An arginine stands on a loop of our target, next to a glutamate and a leucine, so that positive charge, negative charge and a greasy side chain lie together beside a set of beta strands. The protein is a chalcone isomerase domain-containing protein from Chromatiaceae, and our binder is a nanobody.

Here is the target: MRRGPASQLPGLLLLVTLALAWPQSLTQAQAQEPCLKLVFNRFCLGGDSTLLLQREPPVLRQDDGERMALVYYDGSDSLYVLAWRTRIYKVVRSYRIASQLRFDELYRLLRDKYGPGEDRSRFSPAANTPGRRQIAIRRGEGQAVQAWPLAEGWRIELSWTRELGLALSYVADDLDRQQAAAMYSGF

And here is the starting nanobody: EVQLVESGGGLVQPGGSLRLSCAASGFDFRPYAMSWVRQAPGKGLEWVAVIWGPSGLTDYVDSVKGRFTISRDNAKKSLYLQMNSLRAEDTAVYYCARDKVLVFIPKTPNSFVRGQGTLVTVSS

The structures and binding outcomes are all computed predictions, with no experiment behind them. We number each chain sequentially, without an antibody scheme. Every trial is made from the current lead and judged against it, beginning with the starting design, which the modelling cannot place reliably on the target.

The first trial is S55Q, in the binder's CDR2, where Ser55 has no contacts we can trust. With S55Q in place, the binder is predicted to underperform the current lead. It still has no dependable position on the target, so the structure offers no reason, and we keep the serine.

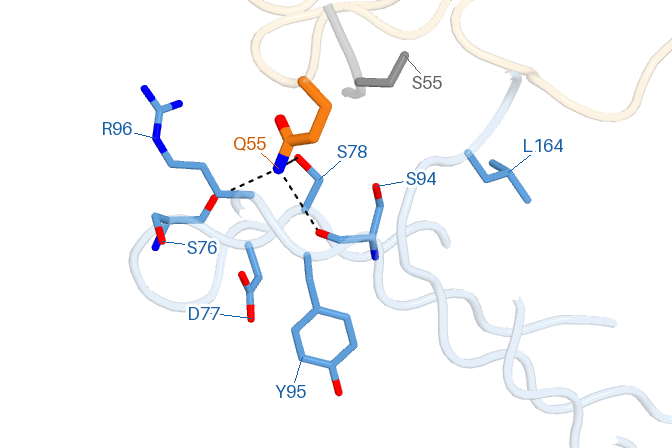
S55Q near target Ser78, Ser94, Arg96 and Leu164, with the old side chain gray, the new one orange and the target's residues blue. Each close-up shows one of several predicted models, with close polar atoms joined by dashes; the discussion ignores those that don't recur across predictions.

Next come V101E and V103F, replacing two CDR3 valines whose partners are unknown. In the prediction, the pair appears to compromise binding. The placement remains uncertain, and we cannot tell whether the acid or the ring is responsible. Both valines stay.

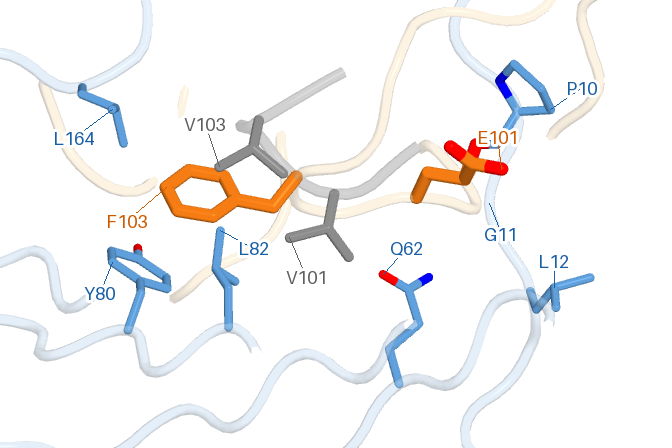
V101E and V103F, with target residues including Gln62, Tyr80, Leu82 and Leu164.

Now we pair R30V in CDR1 with I105Y in CDR3, again with no reliable contacts for the old residues. Following these substitutions, the binder is expected to bind more weakly. No convincing arrangement emerges to explain why, and the starting design remains the current lead.

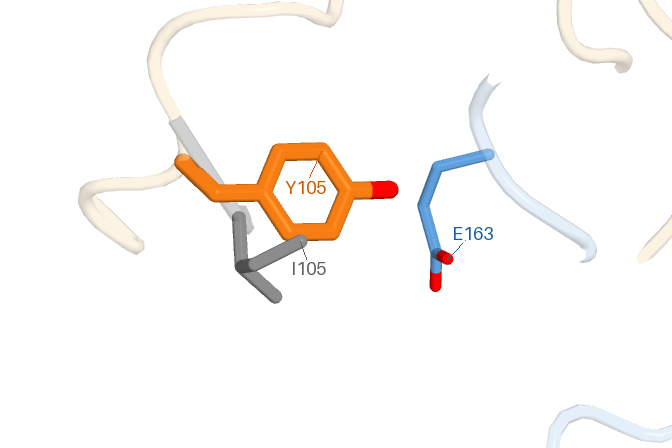
I105Y, shown with target Glu163.

The next trial combines L57N in CDR2 with I105F, where neither the leucine nor the isoleucine has an established partner. For this pair, computed binding is far up on the current lead. The nanobody now takes a definite position. Its Asn57 lies against target Arg138 and Arg162, the loop arginine we began with, and hydrogen bonds to the Arg162 backbone. Its Phe105 rests on target Gln62 and Ala69 in the strands. An amide at the loop and a ring on the strands plausibly anchor separate parts of the site, though we cannot divide the credit. We carry both forward.

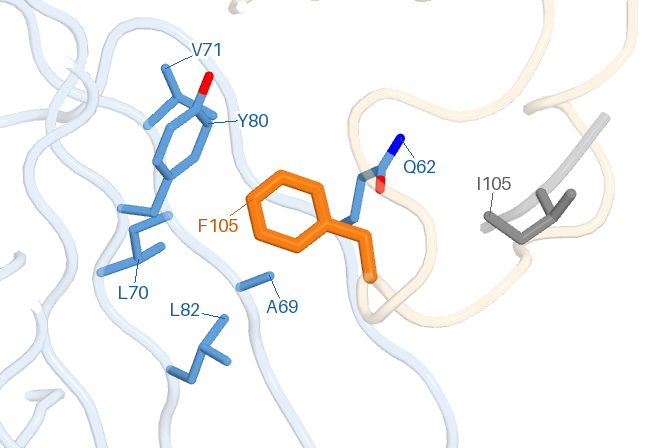
I105F among target Gln62, Ala69, Val71 and Leu82, with the old binder laid onto the new pose.

From there we try R30K with S55A. The binder's Arg30 touches target Tyr73 and Ser76 and hydrogen bonds to the backbone of Gly75 and Ser76. Its Ser55 bonds to the backbone of target Arg162 and Glu163 and touches Leu164. Placed in the current lead, these substitutions shift predicted binding sharply for the worse, and the defined placement is gone. Lysine lacks arginine's broad hydrogen-bonding head and alanine lacks a hydroxyl, so either could be the cause. Neither is kept.

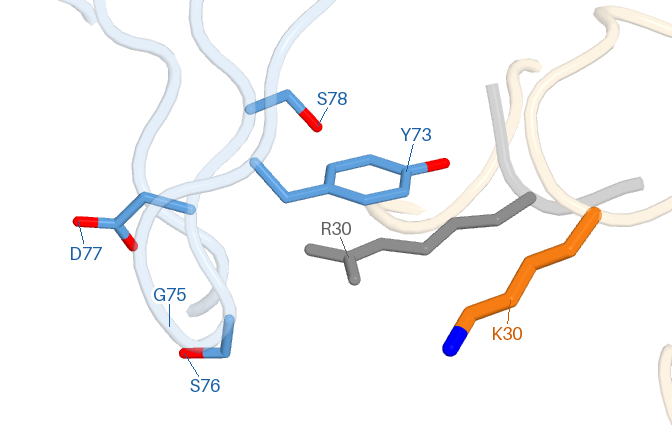
R30K beside target Tyr73, Gly75, Ser76, Asp77 and Ser78.

Now take V101K, where the binder's valine leans on target Leu60. The V101K form is predicted to grip the target more tightly. Lys101 reaches target Asp64 and forms a salt bridge, while binder Pro54 gains contact with target Tyr80, and binder Pro106 with target Met183. Pairing opposite charges is the likely benefit, and this becomes the current lead.

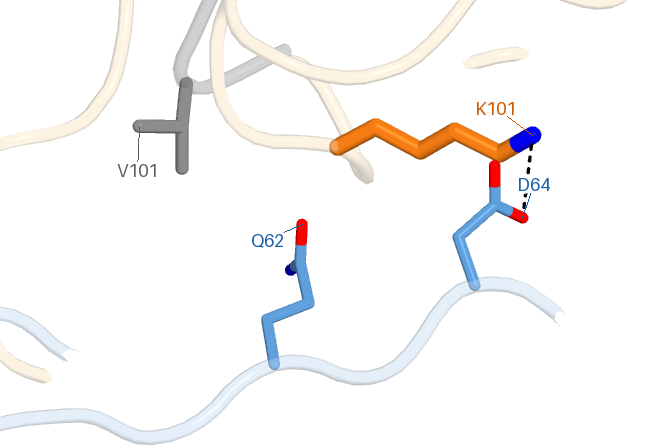
V101K with target Gln62 and Asp64, the old binder laid onto the new pose.

We turn to S55L. The binder's serine is hydrogen bonded to the main chain of target Arg162 and Glu163, alongside Leu164. With S55L in place, the modelled binder falls far short of the current lead. Leucine touches target Leu164 and Gly165, but those hydrogen bonds vanish, and binder Tyr32 loses target Leu60 and Gln62. Hydrophobic bulk seems a poor exchange for a small hydroxyl that fits the loop. Serine stays.

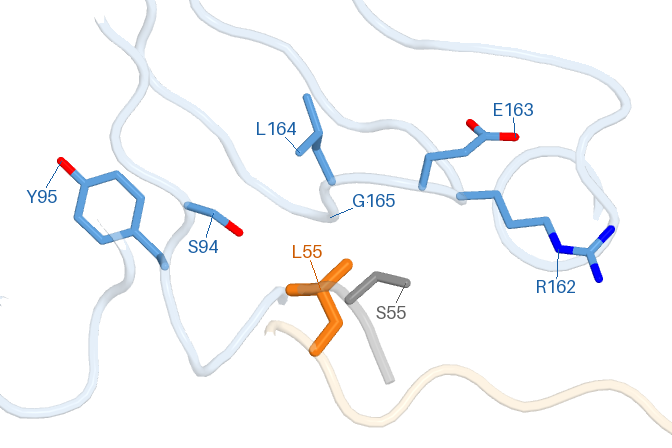
S55L with target Arg162, Glu163, Leu164 and Gly165.

Still in CDR2, we try W52R and P54D. The binder's Trp52 lies against target Arg162 and Glu163, and its Pro54 against target Tyr80 and Leu164. By the calculation, these substitutions appear to compromise binding severely, leaving no trustworthy placement. A positive charge near the target's arginine could be unwelcome, as could an acid on a hydrophobic patch, and this trial cannot separate them. We drop both.

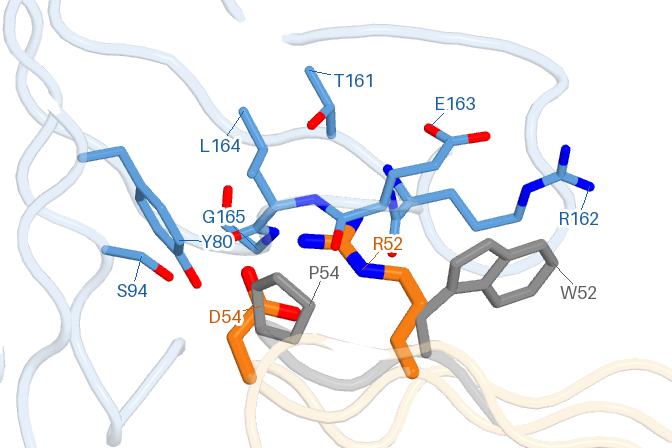
W52R and P54D laid onto the earlier design's pose, near target Tyr80, Arg162, Glu163 and Leu164.

Over in CDR1, P31T replaces a proline that nestles against target Leu60 and Val71. Following P31T, the binder is predicted to bind far more weakly. There are no reliable new contacts to inspect, but the proline may supply both a compact nonpolar surface and a constraint on the loop's shape. We retain it.

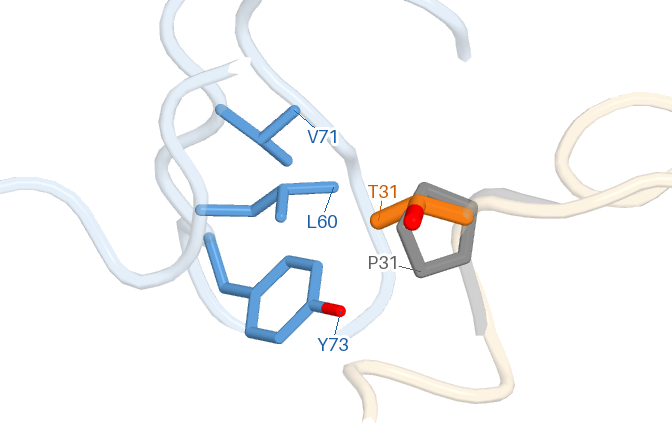
P31T laid onto the earlier design's pose, with target Leu60, Val71 and Tyr73.

Then comes L102T in CDR3. The binder's leucine presses on target Leu60 and Gln62, and its backbone hydrogen bonds to that glutamine. With this substitution, computed binding is far down on the current lead. Threonine keeps the backbone bond and even adds a hydrogen bond to target Gln62, but the packing disappears, as does binder Tyr32's bond to the same residue. The added polar contact apparently cannot repay the lost hydrophobic cover, so leucine stays.

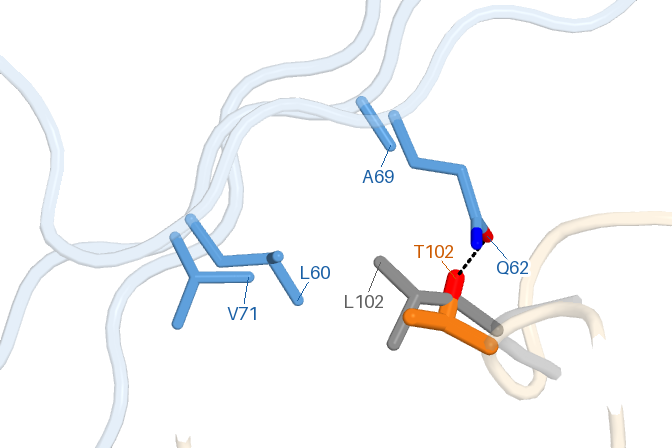
L102T with target Leu60, Gln62, Ala69 and Val71.

Consider P31W together with N57L. The binder's Pro31 sits on target Leu60 and Val71, and its Asn57 bonds to the backbone of target Arg162. Put into the current lead, the pair shifts predicted binding unfavorably. The nanobody sits differently, with Trp31 on target Leu60, Arg61, Gln62 and Val71, and Leu57 on target Arg96 and Leu164. The large ring may force the move, or the missing hydrogen bond may allow it. Neither goes forward.

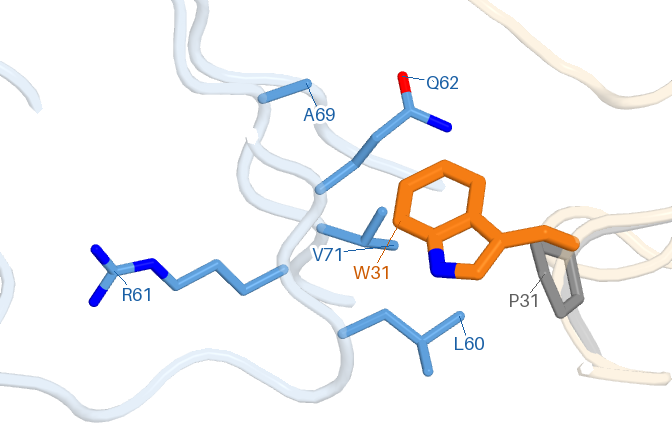
P31W with target Leu60, Arg61, Gln62 and Val71, the old binder laid onto the new pose.

Next we combine S55L with V103Y. Both old residues face the target's loop, the serine bonding to the backbone of Arg162 and Glu163 and the valine touching Glu163. This form is expected to grip the target far less tightly, and it cannot be positioned with confidence. S55L was damaging alone, so we learn little about the tyrosine except that it offers no rescue. The current lead stands.

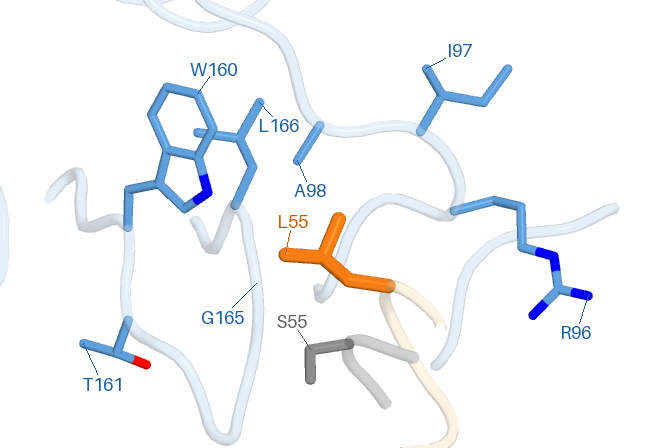
S55L with target Arg96, Trp160, Thr161 and Gly165.

F105S replaces a binder ring that now spreads across target Gln62, Asp64, Arg67, Met68 and Ala69. With F105S in place, the binder is predicted to trail the current lead by a wide margin. Serine only grazes target Gln62, and some CDR2 contacts slip as well. This stretch of strands probably needs a broad nonpolar face, so we keep phenylalanine.

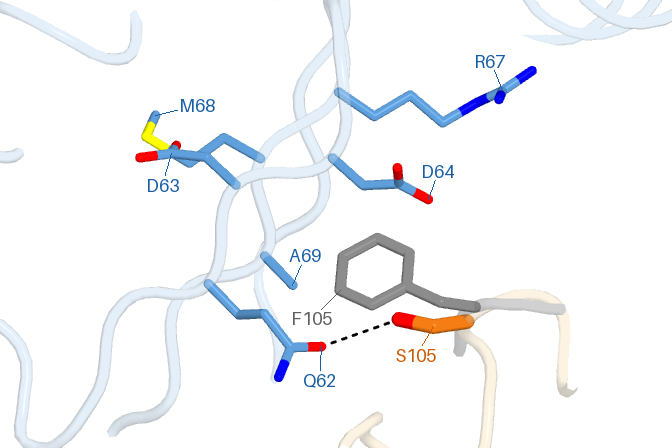
F105S with target Gln62, Asp64, Arg67, Met68 and Ala69.

Now we try R30F with K101N. The binder's Arg30 touches target Tyr73 and Ser76 and hydrogen bonds along Gly75 to Ser78, while its Lys101 pairs with target Asp64. In the modelling, these substitutions appear to weaken binding greatly. Phe30 holds on to target Tyr73 alone, and Asn101 exchanges the salt bridge for a hydrogen bond to target Gln62. Either loss of polar anchoring could explain it, and both positive residues remain.

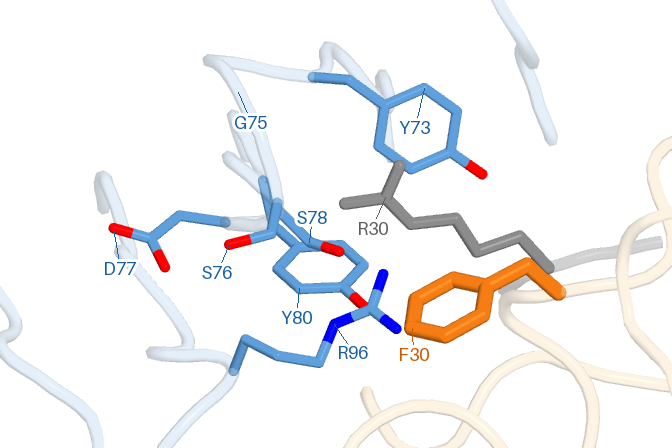
R30F with target Tyr73, Gly75, Ser76, Asp77 and Ser78.

P106S changes a CDR3 proline that touches Met183, on a target helix. Following P106S, the binder is predicted to bind about as strongly as before. Serine finds no lasting partner, and elsewhere binder Val103 gains target Leu164 while binder Pro54 loses target Tyr80. The methionine contact seems dispensable, but with no clear gain the current lead is unchanged.

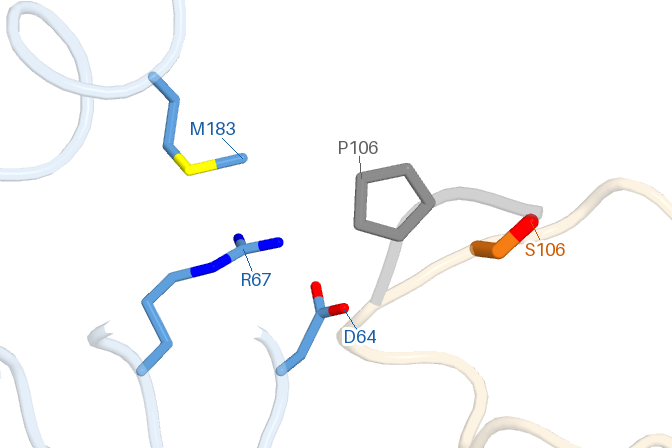
P106S with target Asp64, Arg67 and Met183.

Back in CDR1, D28V replaces an aspartate resting against target Val59. With this substitution, computed binding is up on the current lead. The binder's Val28 touches both Val59 and Leu60 of the target, and these nonpolar neighbors presumably suit it better than they suit a charged carboxylate. We carry D28V forward.

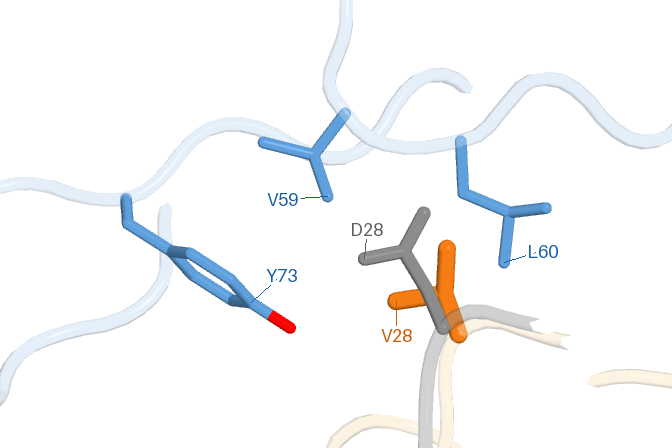
D28V with target Val59, Leu60 and Tyr73.

S55G takes us to the binder serine that bonds to the backbone of target Arg162 and Glu163 and touches Leu164. Placed in the current lead, S55G shifts predicted binding strongly for the worse. Glycine loses those contacts and merely brushes target Tyr95 and Arg96. Since smaller and larger replacements both fare badly, the serine's hydroxyl is probably what counts, and it stays.

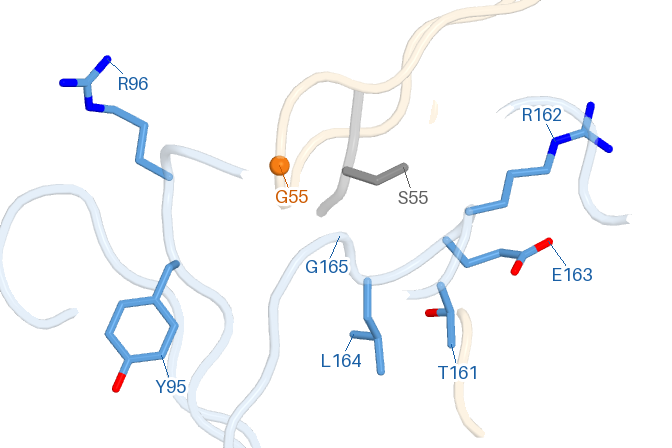
S55G with target Tyr95, Arg96, Arg162, Glu163 and Leu164.

The best design of the series therefore carries D28V, L57N, V101K and I105F. It has a confidently modelled interface and is predicted to bind far better than the start.

Here is its sequence: EVQLVESGGGLVQPGGSLRLSCAASGFVFRPYAMSWVRQAPGKGLEWVAVIWGPSGNTDYVDSVKGRFTISRDNAKKSLYLQMNSLRAEDTAVYYCARDKKLVFFPKTPNSFVRGQGTLVTVSS

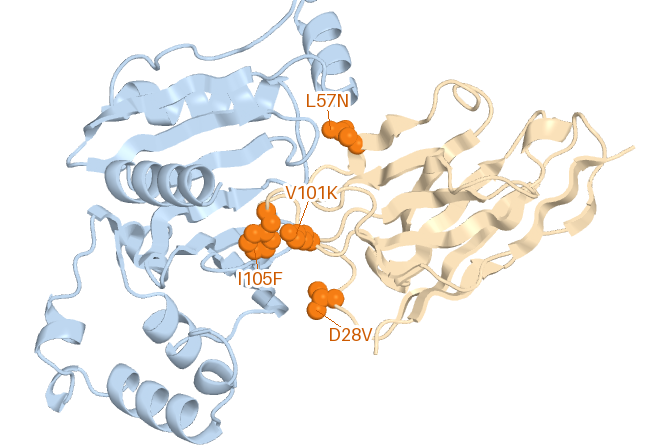
The whole final complex, with the target pale blue, the binder pale orange and the side chains that differ from the start as orange spheres.

So what does this target want? At its loop, from Arg162 to Leu164, the predictions favor small polar binder side chains that hydrogen bond to the backbone, clearly Ser55 and probably Asn57. Around them, binder Trp52 and Pro54 provide packing, and binder Asp59, which we never varied, forms a salt bridge with target Arg162.

On the strands, they favor nonpolar cover of a fitting size: binder Val28 on target Val59 and Leu60, Pro31 on target Val71, Leu102 on target Leu60 and Gln62, and Phe105 on the surface around target Gln62 and Ala69. They also favor a positive Lys101 facing target Asp64, and probably Arg30 bonding to the target backbone around Ser76, although that arginine was only ever changed in company. Binder position 106 appears to tolerate serine.

What the predictions discourage in the binder is removing the hydroxyl at position 55, putting small polar residues at 31, 102 or 105, and introducing charges at 52 and 54 together. The favored pattern is hydrogen bonds where the target offers backbone, and close nonpolar packing across its strands.